# Side-chain replacements in a minibinder against a Sphingomonadales response regulator

The target is a response regulator from Sphingomonadales, and the sequence used may represent a single domain of the protein.

Target sequence: MFFGKGTIGKSRKAIRRILVVEDEPLVAFDNEHFLIGAGYTVVGTVDSHAHAVALIAQEAVDLVIADVHLAGQEDGVAVAAVAQERGIAVLFVTGACPLHARHLAYGCLAKPYSQRDLLASIEAVDMLIRGKKRLRRLPPGLSLFTGPPATGEGDRPGVDA

The site centres on a target helix that presents Pro25, Leu26 and Phe29 as a hydrophobic patch. Around it lie the target's His33, Ile36, Thr45 and Gln115 and the acidic residues Asp23, Glu24, Asp30, Glu32 and Asp47.

Starting binder sequence: SFQAFLDSLTPSQLRSFIRIFKAVKRGDQKLIRQLLEMAKNPDILAEVVRILEEAGGDTQGLIEETEKKLNQ

A model of the two together, with the target as the first chain:
């Protein structure tokens, strides 16, 4: 069985369905267009914590791309907390990575970033979720966080470790 | 054509497109400058700028056509 758009017969990806949380409409629109063109399903683009939480409750989401600051608040961290509780992977996008919230995400991509760097960051998170031990070149501005458990497709940490 | 372009968009993209056009219509100078800068790359935002230029100031018409498409 094939999962989502991609090369037939190639490796399975963990990330197919993406929620974009971004309050700048040009950035949200451009990111959505680029991600769709790259073969992802964008389940929505939302500009607030309330809308993000509602969508997470109603849709299958594999990755949340969260701008840390929505309308000048750190509401993106609150969205990440909700996502993490549901085993949904998070990638922060920000001018300054939120060290107090690093346990909620796989990493942080610094602004300004290119669309290519965003895509490469998503691929890096996908590889981590799939248990790949060696990552190739990471895009500039991506910081990966240590510590989050593997969260592939709802797997729970299995051992009393 | 504009209609063909709209036909290529998802409902989420159509909603975002409406938000962009509404900001342009109300004269949001920060957003307009950002749009022009981002549109320098050959991507969908360059197409948005071209659409706005072809509309000749009838941004309300663009909003109405996009809303009509979203509701089909």
């Amino acid at each position: 069985m094939f999962f989502g758009k991609g090369t037939i017969g190639k490796s399975r990806k963990a990330i197919r369905r993406i929620l974009v949380v971004e309050d700048e409409p040009l950035v949200a629109f451009d990111n959505e267009h680029f991600l769709i063109g790259a073969g992802y399903t964008v389940v929505g683009t939302v500009d607030s914590h309330a809308h993000a939480v509602a969508l997470i409750a109603q849709e299958a989401v594999d990755l949340v791309i969260a701008d840390v600051h929505l309308a000048g608040q750190e509401d993106g961290v609150a969205v990440a907390a909700v996502a993490q509780e549901r085993g949904i992977a998070v990638l922060f996008v920000t001018g300054a990575c939120p060290l107090h919230a690093r346990h909620l995400a796989y990493g942080c991509l610094a602004k300004p970033y290119s669309q290519r760097d965003l895509l490469a960051s998503i691929e890096a998170v996908d590889m981590l979720i799939r248990g790949k031990k060696r990552l190739r070149r990471l895009p500039p501005g991506l910081s990966l966080f240590t510590g989050p458990p593997a969260t592939g497709e709802g797997d729970r940490p299995g051992v009393d470790a | 054509s504009f209609q063909a372009f709209l036909d290529s968009l998802t409902p989420s993209q159509l909603r975002s497109f409406i938000r962009i056009f509404k900001a342009v219509k109300r004269g949001d100078q920060k957003l307009i400058r950002q749009l022009l800068e981002m549109a320098k790359n050959p991507d969908i935002l360059a197409e948005v700028v071209r659409i706005l230029e072809e509309a000749g100031g009838d941004t309300q018409g663009l909003i109405e056509e996009t809303e009509k498409k979203l509701n089909q």

This 72-residue minibinder meets the site with its second, third and fourth helices. All structures and binding outcomes described here are computed, not measured. Each design is made from, and compared with, the baseline, meaning the best design up to that point. Replacements are always in the binder.

## Design 1: Gln13 to Lys and Phe17 to Ile

Replacing Gln13 with Lys and Phe17 with Ile lowers predicted affinity. In the baseline, both helix 2 residues touch target Phe29, and Gln13 also reaches target Glu32 and Ile36. The variant cannot be placed reliably on the target, so its contacts are unknown. Losing an aromatic ring or adding a charge beside the hydrophobic patch could each be responsible.

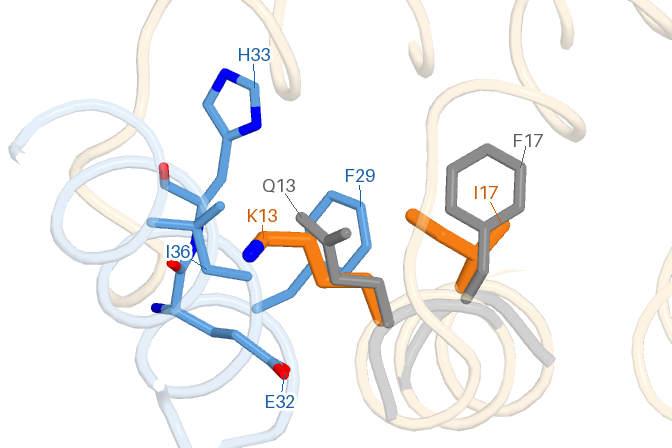
Gln13 to Lys and Phe17 to Ile, laid onto the baseline pose, with old side chains in gray, new ones in orange and target Phe29, Glu32, His33 and Ile36 in blue. In every panel, a dashed line is a polar contact in that particular model; the text follows the consensus of the predictions, so the two can differ.

## Design 2: Phe17 to Tyr and Ile44 to Gln

The combination of Phe17 to Tyr and Ile44 to Gln is predicted to impair binding. Both original residues rest against target Phe29, and Ile44, in helix 4, also meets target His33. No dependable model of the new complex emerges. Each replacement brings a polar group to a largely nonpolar contact, a plausible cost that cannot be assigned to either alone.

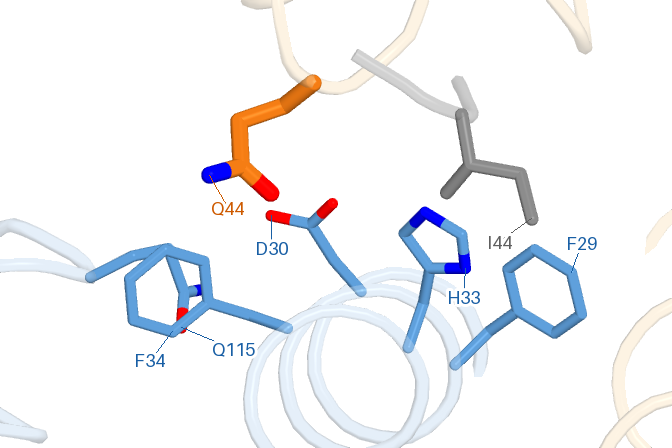
Ile44 to Gln, overlaid on the baseline pose beside target Phe29, Asp30 and His33.

## Design 3: Ser12 to Arg and Arg19 to Pro

With Ser12 to Arg and Arg19 to Pro, the modelled interaction gets weaker. Binder Ser12 originally forms a hydrogen bond with target Glu32, while binder Arg19 lies against target Pro25 and makes a salt bridge to target Asp47. The variant's binding mode is uncertain. Proline cannot keep the salt bridge and tends to distort helices, although the change at position 12 may also contribute.

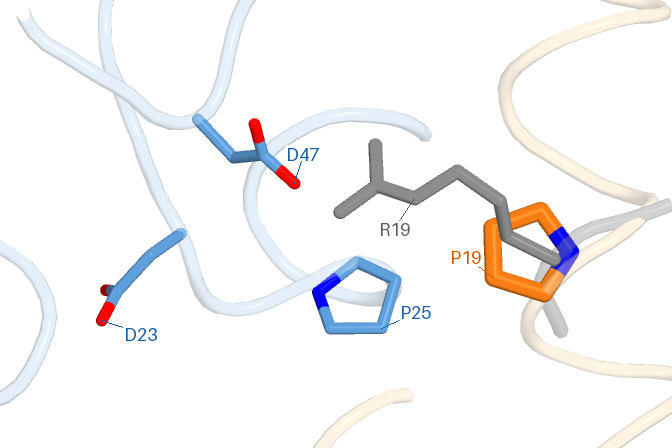
Arg19 to Pro, superimposed on the baseline pose with target Asp23, Pro25 and Asp47.

## Design 4: Ser16 to Asn

Changing Ser16 to Asn gives a lower predicted affinity. The serine, in helix 2, touches target Phe29, whereas the asparagine variant has no well-defined placement. The larger amide may be hard to accommodate among these neighbours, but the contacts do not establish a cause.

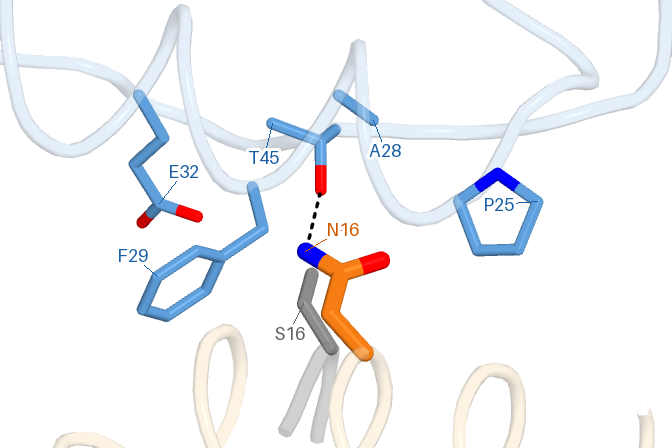
Ser16 to Asn near target Pro25, Ala28, Phe29, Glu32 and Thr45.

## Design 5: Gln13 to Phe and Met38 to Gln

When Gln13 to Phe is paired with Met38 to Gln, predicted affinity falls. Binder Gln13 sits among target Phe29, Glu32 and Ile36, and binder Met38, in helix 3, contacts target Leu26 and Asp30. The new contacts cannot be assigned. A rigid ring may fit poorly at position 13, or glutamine may cover target Leu26 less well than methionine does.

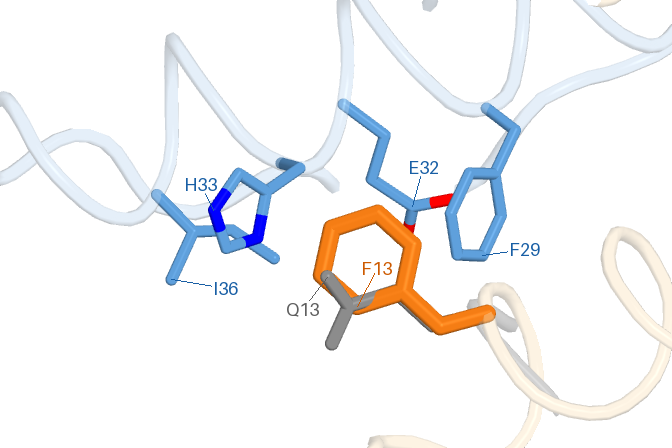
Gln13 to Phe, laid onto the baseline pose among target Phe29, Glu32, His33 and Ile36.

## Design 6: Phe17 to Ile and Ile20 to Phe

Phe17 to Ile together with Ile20 to Phe weakens the modelled interaction. In the baseline, both residues contact target Phe29, and Ile20 also touches target Pro25 and Leu26. The swap preserves composition yet leaves the binder without a reliable placement, which suggests that the shape of this hydrophobic face matters.

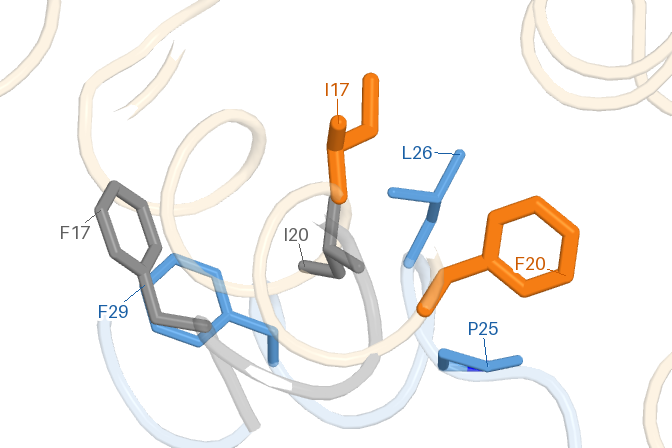
Ile20 to Phe and Phe17 to Ile, with target Pro25, Leu26 and Phe29.

## Design 7: Gln13 to Met

The single replacement Gln13 to Met is predicted to improve binding. Methionine keeps the contacts with target Phe29 and Glu32 and touches target His33 in place of Ile36. Elsewhere, binder Val48 in helix 4 gains a contact with target Phe29. A flexible, nonpolar chain of similar length probably suits the edge of the aromatic patch better than an amide does. This design succeeds the starting binder as the baseline.

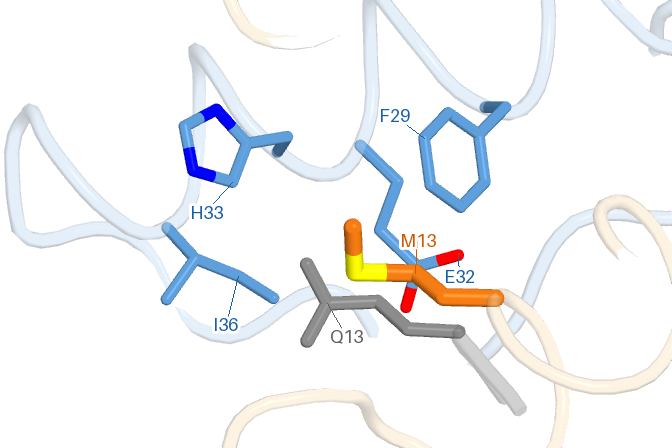
Gln13 to Met beside target Phe29, Glu32, His33 and Ile36.

## Design 8: Ile20 to Val and Asp43 to Leu

On the Met13 baseline, Ile20 to Val with Asp43 to Leu makes predicted affinity fall sharply. Binder Ile20 spans target Pro25, Leu26 and Phe29, while binder Asp43, in a loop, lies near the similarly charged target Asp30. The resulting complex is too uncertain to interpret. Valine could leave a gap over the patch, and leucine could suit the loop poorly, but this design does not separate the two.

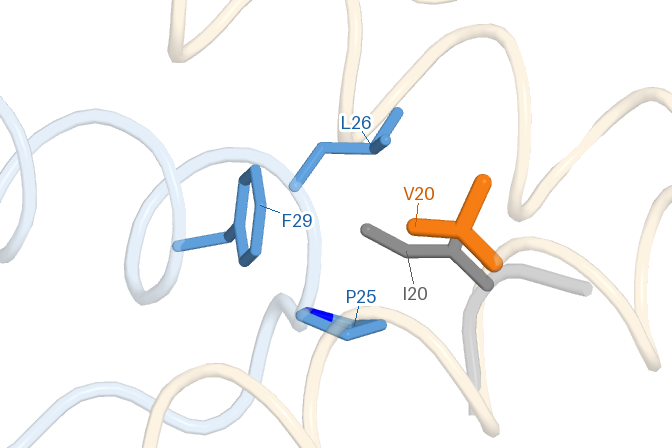
Ile20 to Val, overlaid on the baseline pose with target Pro25, Leu26 and Phe29.

## Design 9: Leu45 to Arg

Leu45 to Arg is predicted to impair binding severely. The leucine extends from helix 4 to target Leu26, Phe29 and Asp30, and no trustworthy arrangement is found for the arginine variant. Although an acidic partner is nearby, placing a charge against two hydrophobic side chains probably costs more than a salt bridge could return.

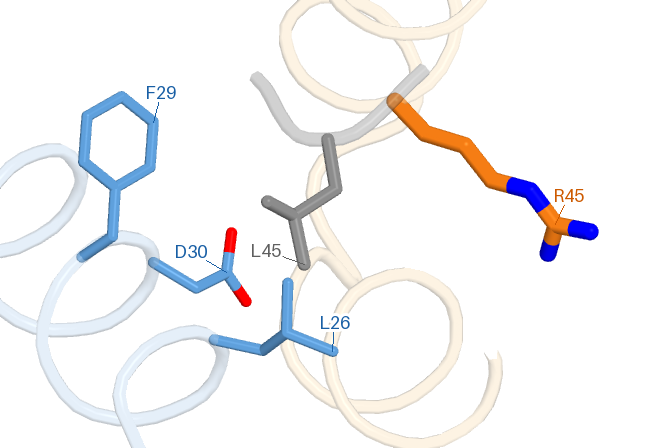
Leu45 to Arg, superimposed on the baseline pose near target Leu26, Phe29 and Asp30.

## Design 10: Asp43 to Leu

With Asp43 to Leu alone, predicted affinity is lower. The replacement removes the negative charge near target Asp30, but leucine makes no persistent contact with the target. Binder Ser12 gains a contact with target Gly44. Any relief of repulsion seems to be outweighed, perhaps because a hydrophobic loop residue is left without a partner. The loss is smaller than in design 8, implying that Ile20 to Val adds to the penalty there.

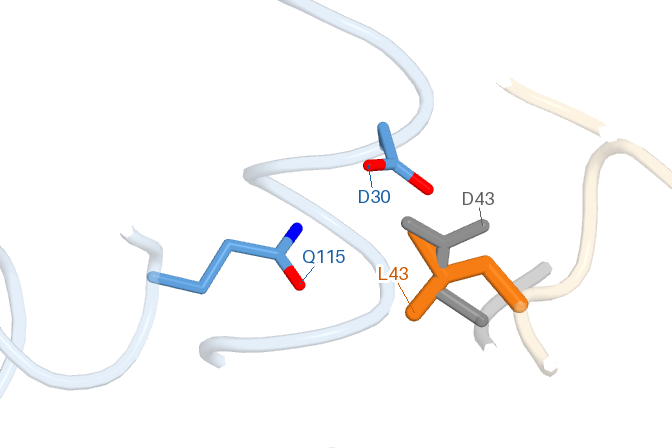
Asp43 to Leu, with target Asp30 and Gln115.

## Design 11: Leu35 to Met

After Leu35 is changed to Met, the modelled interaction gets much weaker. The leucine, in helix 3, leans on target Leu26, and the methionine's contacts remain unresolved. The branched shape may matter for that contact or for the binder's own fold, but the contacts do not explain so large an effect.

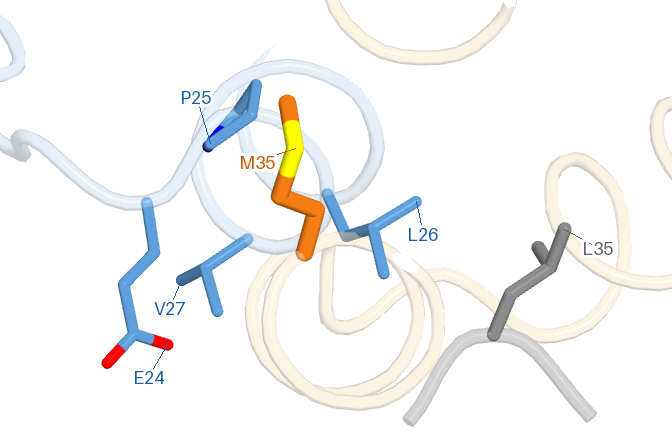
Leu35 to Met, laid onto the baseline pose beside target Glu24, Pro25, Leu26 and Val27.

## Design 12: Ile20 to Tyr

Ile20 to Tyr gives a far lower predicted affinity. Isoleucine fits against target Pro25, Leu26 and Phe29 at once, whereas the tyrosine variant cannot be positioned with confidence. A bulky ring probably crowds this spot. The designs containing Phe or Val here, although each has a second replacement, are also consistent with a narrow tolerance for size and shape.

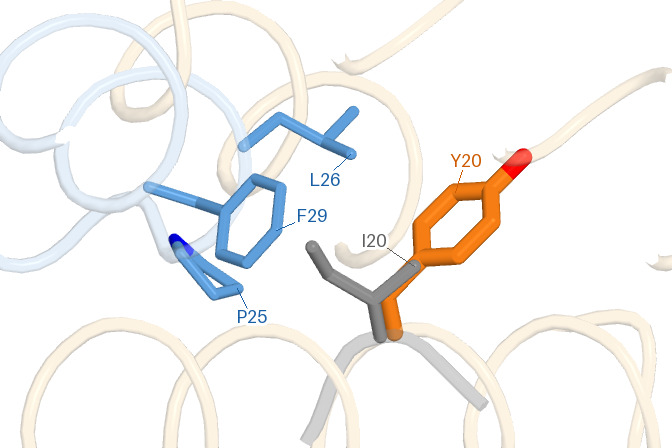
Ile20 to Tyr, overlaid on the baseline pose near target Pro25, Leu26 and Phe29.

## Design 13: Ile44 to Lys

On changing Ile44 to Lys, predicted affinity falls steeply. The isoleucine lies against the rings of target Phe29 and His33, and the variant yields no reliable interface. Together with the Gln-containing design 2, this suggests that position 44 needs a nonpolar side chain despite the acidic residues around the site.

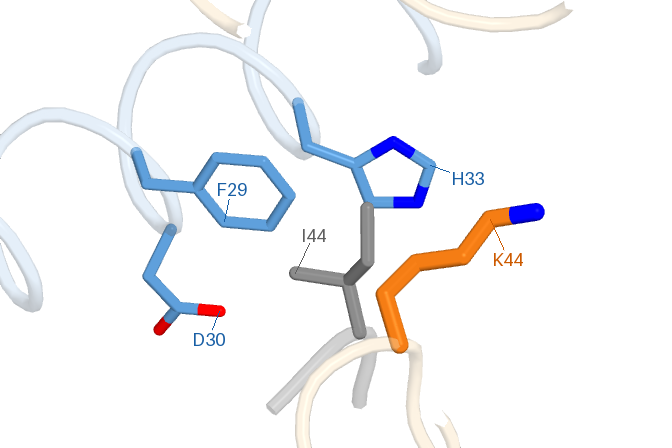
Ile44 to Lys beside target Phe29, Asp30 and His33.

## Design 14: Arg19 to Trp

Replacing Arg19 with Trp is predicted to impair binding greatly. In the baseline, the arginine touches target Pro25, forms a salt bridge with target Asp47 and donates a hydrogen bond to the backbone of target Asp23. Where the tryptophan variant sits is unclear. Its ring could offer hydrophobic contact but cannot reproduce this charged network, which likely accounts for the loss.

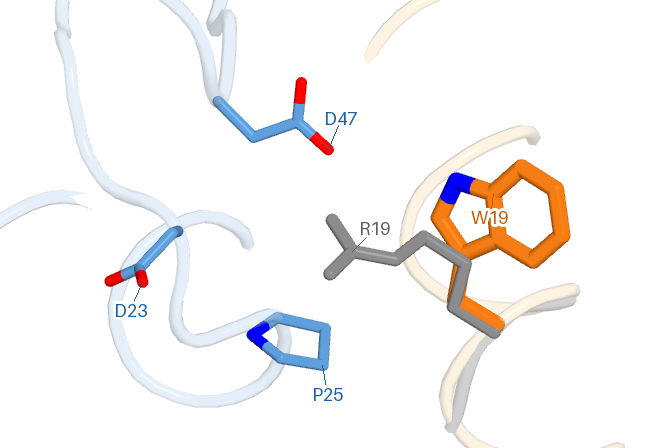
Arg19 to Trp, superimposed on the baseline pose with target Asp23, Pro25 and Asp47.

## Design 15: Ser16 to Asn with Met13 present

When Ser16 to Asn is made on the Met13 baseline, predicted affinity is much higher. Serine touches only target Phe29, while asparagine keeps that contact, reaches target Pro25 and forms a hydrogen bond with target Thr45. The longer side chain appears to link the patch to its polar border. This design becomes the baseline.

The same replacement lowers predicted affinity in design 4, which differs only in having Gln13. Met13, about one helical turn away, may seat helix 2 so that the asparagine can reach its partners. A replacement's effect can therefore reverse when a neighbour changes.

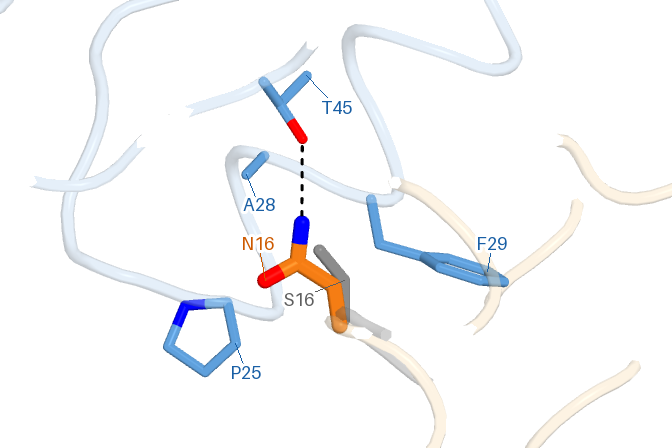
Ser16 to Asn among target Pro25, Ala28, Phe29 and Thr45.

## Design 16: Val48 to Tyr

Val48 to Tyr makes the modelled interaction far weaker. Tyrosine touches target Phe29 as valine does, but contacts disappear elsewhere: binder Ile20 loses target Phe29, binder Met38 loses target Val27, and binder Leu45 loses target Leu26. The larger ring probably acts as a wedge, keeping its own contact while displacing other parts of the interface.

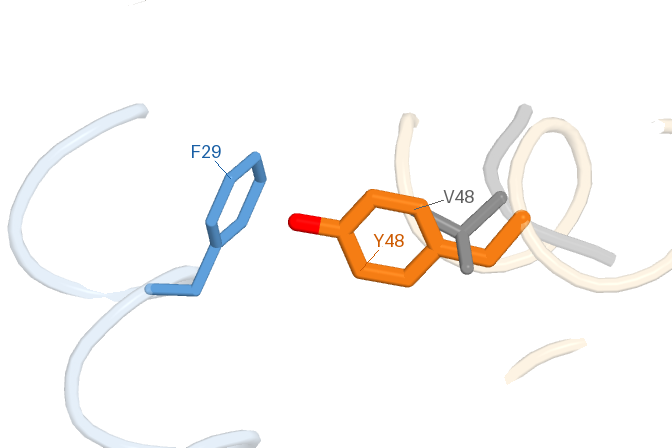
Val48 to Tyr next to target Phe29.

## Design 17: Phe17 to Leu and Asp43 to Arg

With Phe17 to Leu and Asp43 to Arg, predicted affinity rises. Leucine preserves the contact with target Phe29. Arginine turns the like-charge pairing with target Asp30 into a salt bridge and adds a hydrogen bond to target Gln115. These interactions, unavailable to the leucine of design 10, offer a plausible explanation, but neither replacement is tested alone. Both are carried forward.

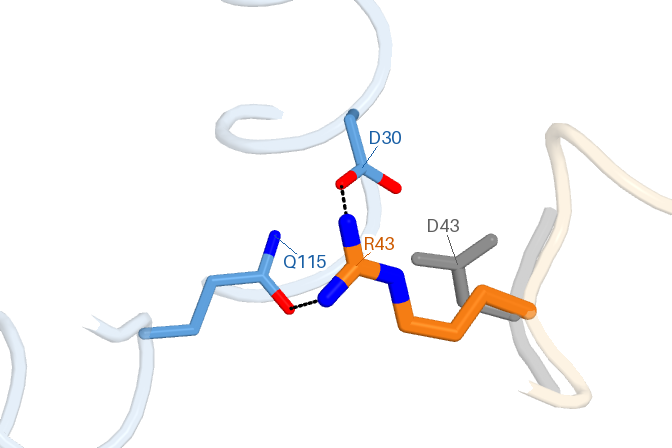
Asp43 to Arg, with target Asp30 and Gln115.

## The combined replacements

Design 17 is the best overall, with a predicted affinity far higher than that of the starting binder. It carries Gln13 to Met, Ser16 to Asn, Phe17 to Leu and Asp43 to Arg.

Final binder sequence: SFQAFLDSLTPSMLRNLIRIFKAVKRGDQKLIRQLLEMAKNPRILAEVVRILEEAGGDTQGLIEETEKKLNQ

Its interface is modelled with confidence. Binder Asn16 still touches target Pro25 and Phe29, but its hydrogen bond to target Thr45 is not seen in this model, so that bond may be dispensable.

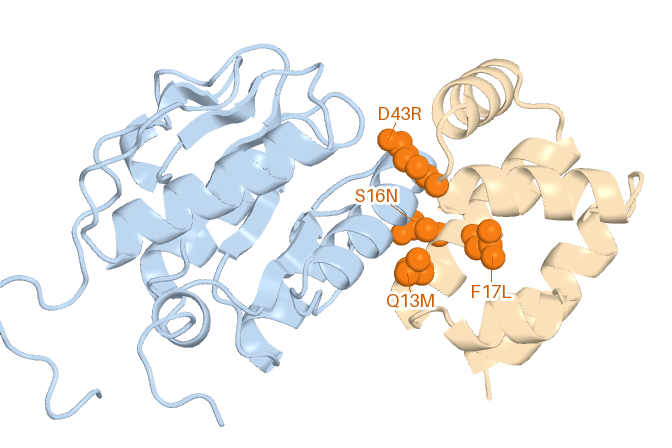
The whole final complex, with the target in pale blue, the binder in pale orange and side chains that differ from the start as orange spheres.

## What the target wants from a binder

The predictions favor a closely fitted nonpolar surface over target Pro25, Leu26 and Phe29. Binder Met13, Leu17, Ile44 and Val48 surround target Phe29, binder Leu31, Leu35 and Met38 cover target Leu26, and binder Ile20 and Leu45 bridge the two. At binder position 16, asparagine is favored when methionine occupies position 13.

Around the rim, the predictions favor polar and positive partners for the target's acids. In the best design, binder Arg19 and Arg43 pair with target Asp47 and Asp30, respectively. Binder Thr10 and Ser12 form hydrogen bonds with target Glu32, and binder Gln34 does so with target Glu24.

The modelled outcomes argue against positive charges at binder positions 44 and 45, bulky rings at 19, 20 and 48, and an unpartnered hydrophobic residue at 43. Even conservative replacements of binder Ile20 and Leu35 appear costly, so the favored surface matches the patch in shape as well as in hydrophobicity.